# Fitting a minibinder to a putative pterin-4-alpha-carbinolamine dehydratase

The binder covered a helix and a neighbouring strand on its target, a putative pterin-4-alpha-carbinolamine dehydratase from Pseudomonadota. The helix presented hydrophobic side chains bordered by polar ones, and the strand offered backbone hydrogen bonds.

Target sequence: MIHKLTSEERKTRLEGLPHWTAVPGRDAIQRSLRFADFNEAFGFMTRIAIKAQEMNHHPEWFNVYNRVDITLSTHDAHGLTERDILLAQFIDHVCAHTQPAA

Starting binder, 79 residues: MDPAAEELAAIIREALRRNGLEEEYRVFVHAERVGEDRFILHVVFVPRDPERRERGPQLLRFQVRWLPGSPDIVVRQIH

Predicted complex (target, then binder):
């Protein structure tokens, strides 16, 4: 049902995600974020984790103290899909309301 | 009950409170020590909005590396 974005779709959709960068050699996007402390990083991760669970679509991510590294891709499609774009947009929305330092 | 696990749970609950999540959810935090600096963390979120309660509570699980007393906490979500 969910399909890999075409090259044209990818180009167009990523213009709306300026905080995300392409992962070299892989059809994936990434964003690294820094927060004031662990508390803010964990609160952020928790908000995203709840959304990811609702979408049944989970990021590749981890936290180290105040930093969160996020990579989005759809393994079953071997690349980016609509689910990755929607999750990236949600992440950007949460960041705009919390304003992480990175 | 392990005192370090209780301290970790309190730290986690405070982080969630600072971020406003307790205003949206009733939050329950349980930590279990599984090594010297390793814990399994369970966090349950029950929506306060009655229209969202029909979906049931949300459960998140994490592996945590933390030396008790340190400000440096590392988490990795598990499913």
């Amino acid at each position: 049902m969910i399909h890999k974005l075409t090259s044209e779709e990818r180009k167009t959709r990523l213009e709306g995600l300026p905080h995300w960068t392409a992962v070299p050699g892989r059809d994936a996007i990434q964003r690294s974020l820094r927060f004031a402390d662990f508390n803010e990083a964990f609160g952020f991760m928790t908000r995203i984790a709840i959304k990811a669970q609702e979408m049944n679509h989970h990021p590749e991510w981890f936290n180290v103290y105040n930093r969160v590294d996020i990579t989005l891709s759809t393994h079953d499609a071997h690349g980016l899909t609509e689910r990755d774009i929607l999750l990236a947009q949600f992440i950007d929305h949460v960041c705009a309301h919390t304003q992480p330092a990175a | 009950m392990d005192p370090a696990a209780e301290e970790l749970a309190a730290i986690i609950r405070e982080a969630l409170r600072r971020n406003g999540l307790e205003e949206e959810y009733r939050v329950f935090v349980h930590a279990e020590r599984v090594g010297e600096d390793r814990f399994i963390l369970h966090v349950v979120f029950v929506p306060r909005d009655p229209e969202r309660r029909e979906r049931g509570p949300q459960l998140l699980r994490f592996q945590v590396r933390w030396l008790p007393g340190s400000p440096d906490i590392v988490v990795r979500q598990i499913h």

Target Phe38 and Phe42 formed an aromatic patch, followed along the helix by Thr46, Ile50 and Glu54, while the strand ran from Trp61 to Val64. Every structure here was predicted, and every binding outcome was inferred from those models without measurement. Each mutant carried substitutions in the binder and was compared with the parent, the best design up to that point.

## 1. Arg52→Lys

Arg52, in the binder's second helix, formed a salt bridge with target Glu54. Lysine left predicted affinity about the same, and the parent stayed. It found no steady partner, suggesting that the bridge contributed little.

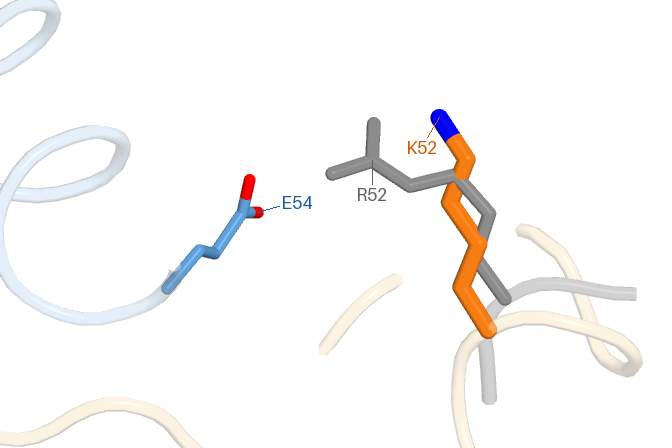
Arg52→Lys beside target Glu54, with the old side chain gray, the new one orange and target residues blue. In every panel, a dashed line is a polar contact in that particular model; only those that persist from model to model count as bonds in the text.

## 2. Gln58→Val and Asp72→Asn

Gln58, in the third strand, hydrogen-bonded to target Gln53, and loop residue Asp72 lay against target Tyr65. The modelled interaction got stronger, and this mutant became the parent. Val58 packed against target Ile50 and Gln53, Asn72 only grazed Tyr65, and binder Arg55 lost its bridge to target Glu54. Covering hydrophobic Ile50 may have helped, although neither substitution was tested alone.

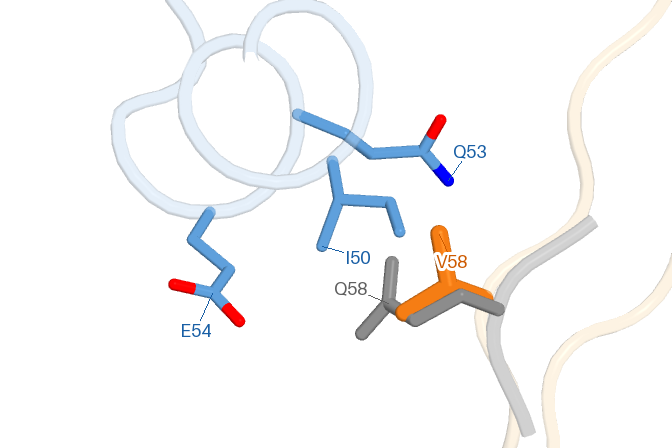
Gln58→Val with target Ile50, Gln53 and Glu54.

## 3. Phe45→Tyr and His79→Asn

Phe45, in the second strand, rested on target Thr46 and Ile50, and terminal His79 touched target His58. By the model, this mutant was less likely to bind. Tyr45 kept the packing and added a hydrogen bond to Thr46, while Asn79 made only faint contact. Either burying a hydroxyl or losing the histidine's packing could have been costly.

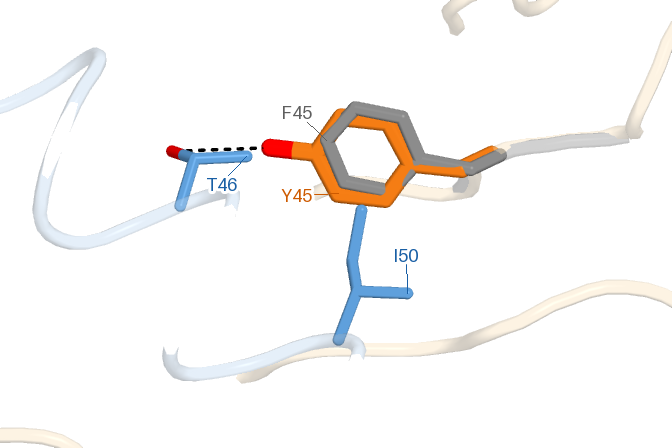
Phe45→Tyr with target Thr46 and Ile50.

## 4. Phe45→Leu and Val75→Phe

Phe45 covered target Thr46 and Ile50. Val75, in the fourth strand, nestled among target Phe38, Phe42, Met45 and Asn63, pairing its backbone with that of Asn63. The modelled interaction became far weaker. Leu45 reached only Ile50, Phe75 lost Met45 and the backbone bond, and binder Ile73 lost its backbone bond to target Tyr65. The new ring may have pried the strands apart, but its effect was entangled with the leucine's.

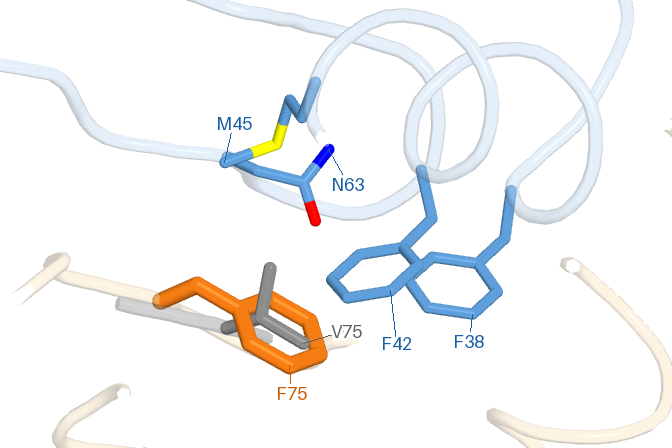
Val75→Phe with target Phe38, Phe42, Met45 and Asn63.

## 5. Leu16→Gln and Arg52→Gln

Leu16, in the first helix, sat against target Phe42 and Thr46, while Arg52 paired with target Glu54. The model made binding far less likely and could not place the binder reliably. Since losing the Arg52 bridge had been tolerated earlier, a polar amide at hydrophobic position 16 was the likelier cause.

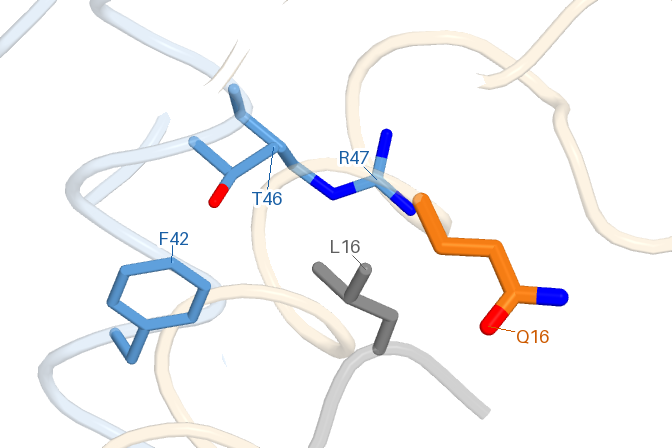
Leu16→Gln laid onto the parent's pose, with target Phe42, Thr46 and Arg47.

## 6. Val75→Phe

Val75, which contacted target Phe38, Phe42, Met45 and Asn63, was now replaced alone. This was expected to reduce affinity sharply. Phe75 again lost Met45 and the backbone bond to Asn63, probably because the ring was too bulky. This substitution was therefore sufficient to explain mutant 4.

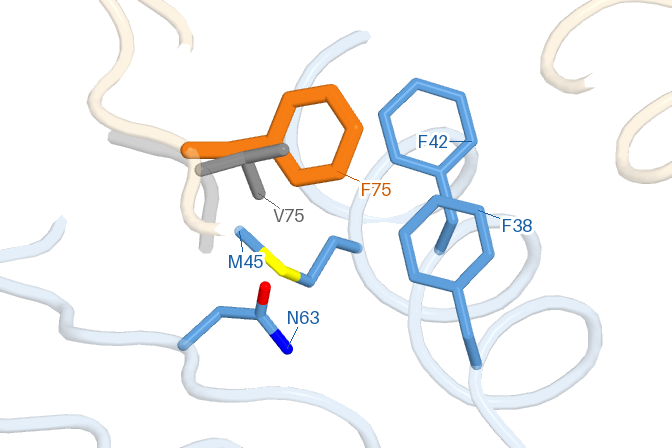
Val75→Phe among target Phe38, Phe42, Met45 and Asn63.

## 7. Phe45→Trp

Tryptophan replaced the phenyl ring lying over target Thr46 and Ile50. A much weaker modelled interaction resulted. Trp45 touched the same residues, but binder Val74 lost contact with target Val64, hinting that the larger ring disturbed how the sheet sat.

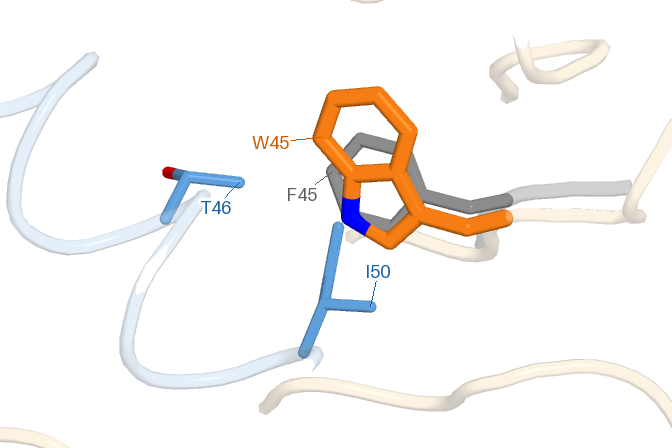
Phe45→Trp with target Thr46 and Ile50.

## 8. Ala15→Trp and Val58→Phe

Ala15, in the first helix, touched target Asn39, and Val58 met target Ile50 and Gln53. Predicted affinity fell steeply. Trp15 spread onto target Phe38 and Phe42, and Phe58 traded Gln53 for target Glu54. Meanwhile, binder Ile12 lost target Phe38, and binder Arg18 lost target Asp37 and Asn39. The tryptophan may have crowded its neighbours, though Phe58 could share the blame.

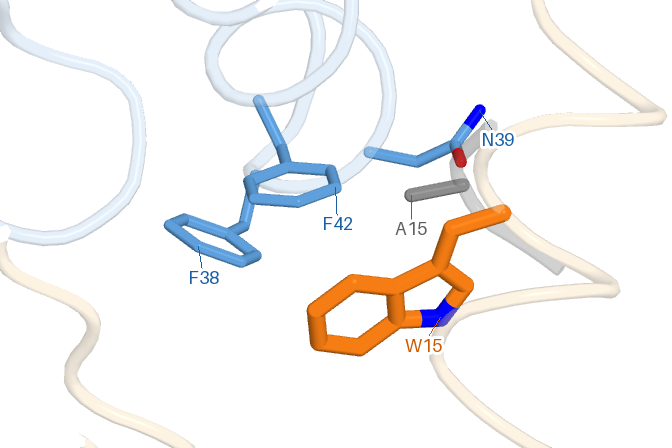
Ala15→Trp with target Phe38, Asn39 and Phe42.

## 9. Phe62→Leu

Binder Phe62, in the third strand, leaned on target Phe42. Leucine made binding less likely, by the model. It still reached Phe42, but binder Leu41 no longer did, suggesting that the ring had held this hydrophobic cluster together better.

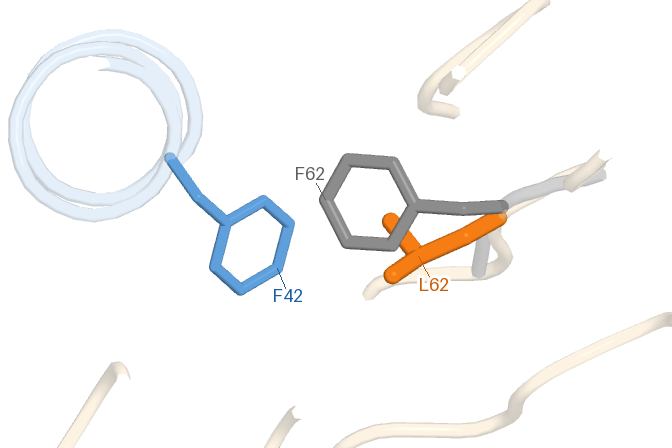
Phe62→Leu with target Phe42.

## 10. Ile12→Leu and Phe45→Val

Ile12, in the first helix, contacted target Phe38 and Phe42, and Phe45 spanned target Thr46 and Ile50. The modelled interaction was essentially unchanged, so the parent was kept. Leu12 retained both aromatic partners. Val45 touched only Ile50, which binder Leu21 now also reached. A ring at position 45 appeared dispensable, unless the substitutions offset each other.

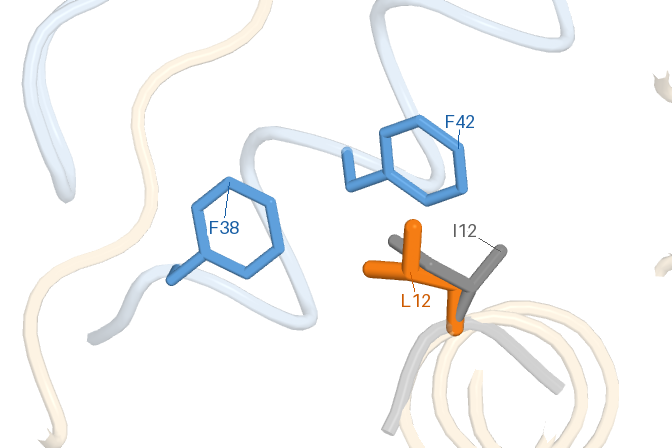
Ile12→Leu with target Phe38 and Phe42.

## 11. Arg18→Lys and Val75→Thr

Arg18, in the first helix, formed salt bridges with target Asp37 and Glu40 and touched Asn39. Val75 sat among target Phe38, Phe42, Met45 and Asn63. The pair was expected to enhance affinity and was carried forward. Lys18 lost both bridges. Thr75 gave up Met45 but kept the aromatic contacts and backbone pairing, adding another hydrogen bond to Asn63. A hydroxyl on a valine-sized side chain plausibly suited this partly polar site, although its contribution was not isolated.

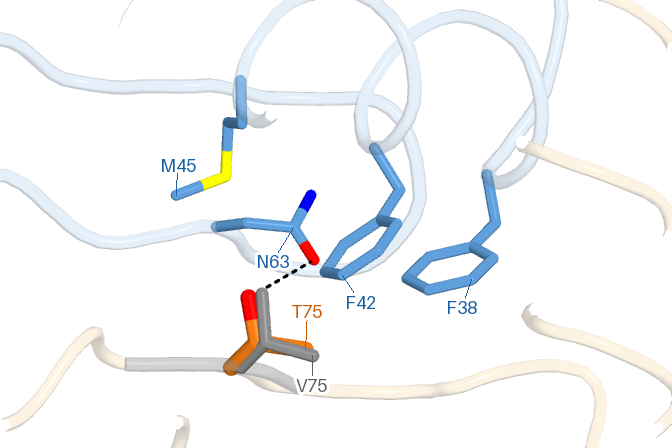
Val75→Thr with target Phe38, Phe42, Met45 and Asn63.

## 12. Val74→Tyr and Thr75→Ile

In the fourth strand, Val74 touched target Val64, while Thr75 met the aromatic patch and bonded to target Asn63. This mutant was far less likely to bind, by the model. Both positions kept their packing partners, but the hydroxyl's bond disappeared and binder Leu41 lost target Phe42. The missing bond or extra bulk at either position could have been responsible.

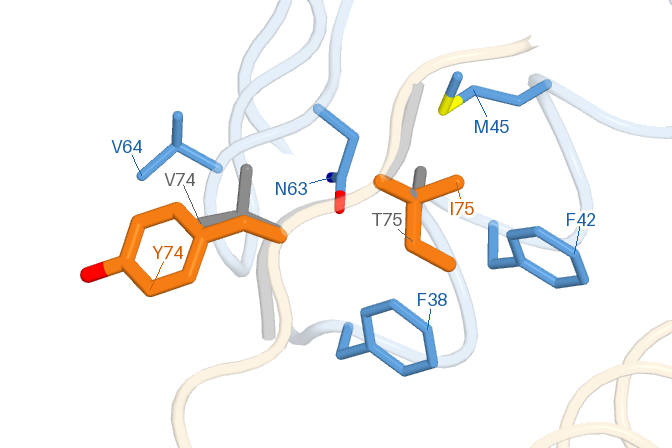
Thr75→Ile and Val74→Tyr with target Phe38, Phe42, Met45, Asn63 and Val64.

## 13. Leu41→Phe and Pro71→Tyr

Leu41, in the second strand, contacted target Phe42, whereas loop residue Pro71 had no lasting target contact. Together the substitutions weakened the modelled interaction. Phe41 still met Phe42, and Tyr71 gained target Tyr65, so the contacts did not explain the decline.

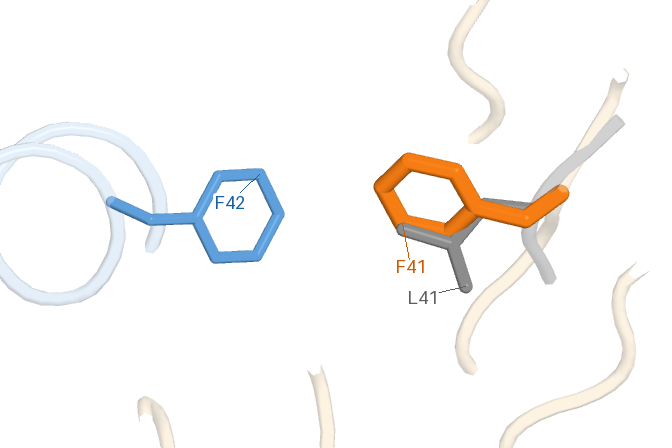
Leu41→Phe with target Phe42.

## 14. Thr75→His

Thr75 lay against target Phe38 and Phe42 and hydrogen-bonded to target Asn63. Histidine was expected to reduce affinity greatly. It preserved all these contacts, leaving the cause unclear, though a poor fit for rings would agree with the phenylalanine result.

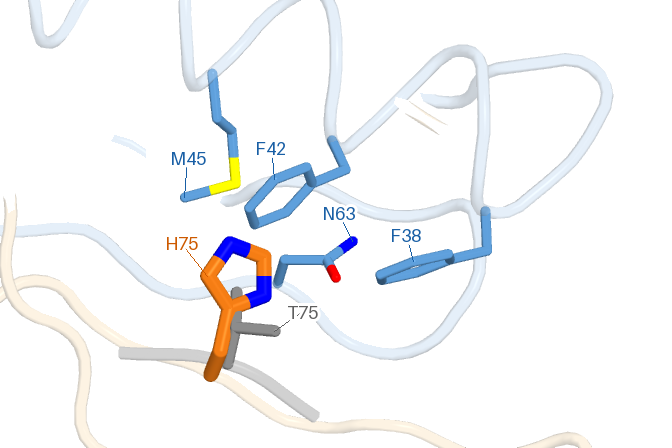
Thr75→His with target Phe38, Phe42, Met45 and Asn63.

## 15. Phe45→Leu

Phe45, over target Thr46 and Ile50, was changed to leucine alone. The model judged this mutant more likely to bind, and it became the parent. Leu45 touched only Ile50. A medium aliphatic side chain may have fitted more easily than a ring while filling more space than valine. In mutant 4, Phe75 had probably masked any benefit.

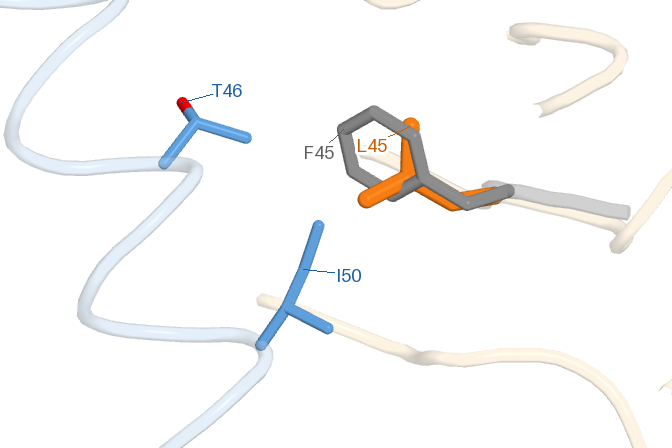
Phe45→Leu with target Thr46 and Ile50.

## 16. Val74→Asp

Val74 rested against target Val64. Predicted affinity held about level with aspartate, which was not retained. Asp74 kept the contact and hydrogen-bonded to the backbone of target Tyr65, a gain perhaps cancelled by the cost of stripping water from its charge.

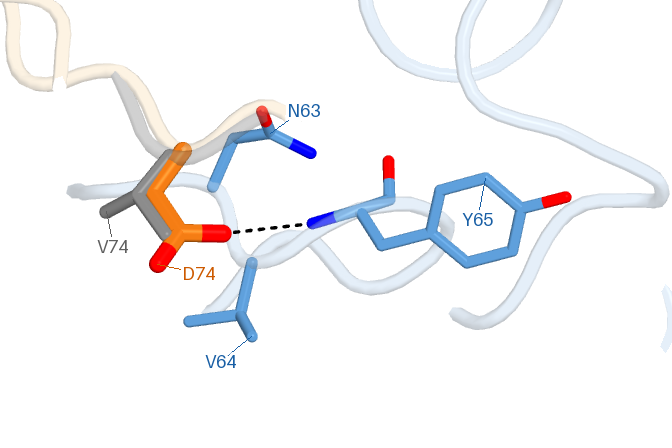
Val74→Asp with target Asn63, Val64 and Tyr65.

## 17. Leu59→Ile

Leu59, in the third strand, only brushed target Gln53. Isoleucine made no appreciable difference to the modelled interaction, and the parent stood. Its contact was equally faint, consistent with a peripheral position.

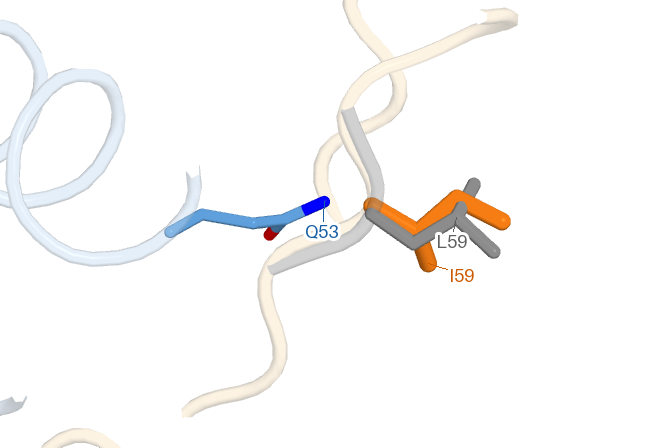
Leu59→Ile with target Gln53.

## 18. Leu16→Arg

Leu16 pressed against target Phe42 and Thr46. With arginine, the modelled interaction got far weaker. Arg16 reached the same residues, but the binder shifted and its Thr75 lost target Phe38. As the glutamine mutant had suggested, this site seemed to need a nonpolar side chain.

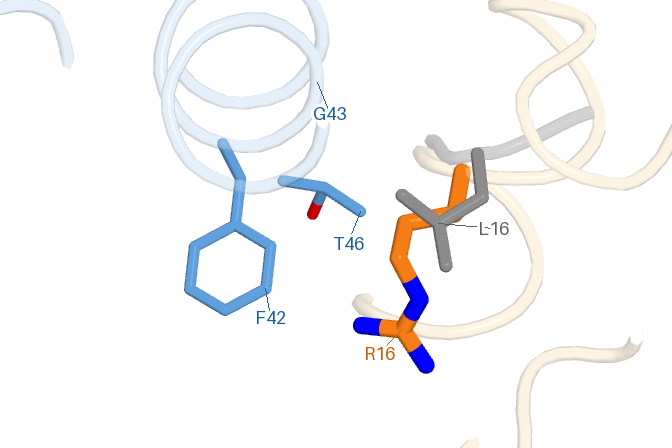
Leu16→Arg with target Phe42, Gly43 and Thr46.

## What the target wanted from a binder

Mutant 15 was the best design overall, carrying Arg18→Lys, Phe45→Leu, Gln58→Val, Asp72→Asn and Val75→Thr. Its interface was confidently predicted, and by the model it was far more likely to bind than the starting design.

Final sequence: MDPAAEELAAIIREALRKNGLEEEYRVFVHAERVGEDRFILHVVLVPRDPERRERGPVLLRFQVRWLPGSPNIVTRQIH

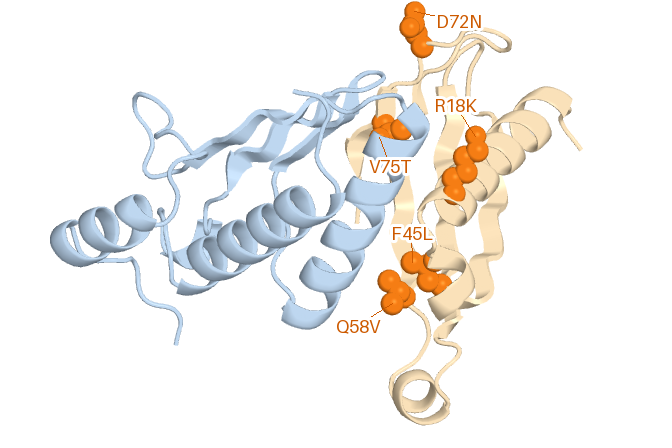
The final complex, with the target pale blue, the binder pale orange and side chains that differ from the start as orange spheres.

The predictions favored a hydrophobic cluster over the target's aromatic patch, built from binder Ile12, Leu16, Leu41 and Phe62, with the ring at 62 preserved. Over target Ile50, they favored the modest aliphatic side chains of binder Leu45 and, less certainly, Val58. Along the target strand, the preferred design paired the backbones of binder Ile73 and Thr75 with target Tyr65 and Asn63. Position 75 did best with a small branched residue, threonine offering both packing and a hydrogen bond.

The predictions disfavored polar or charged residues at binder position 16, larger side chains at 75 and tryptophan at 45, and possibly bulk at 15 or 58. Salt bridges from binder positions 18 and 52 appeared expendable, and a close fit seemed to matter more than added contacts.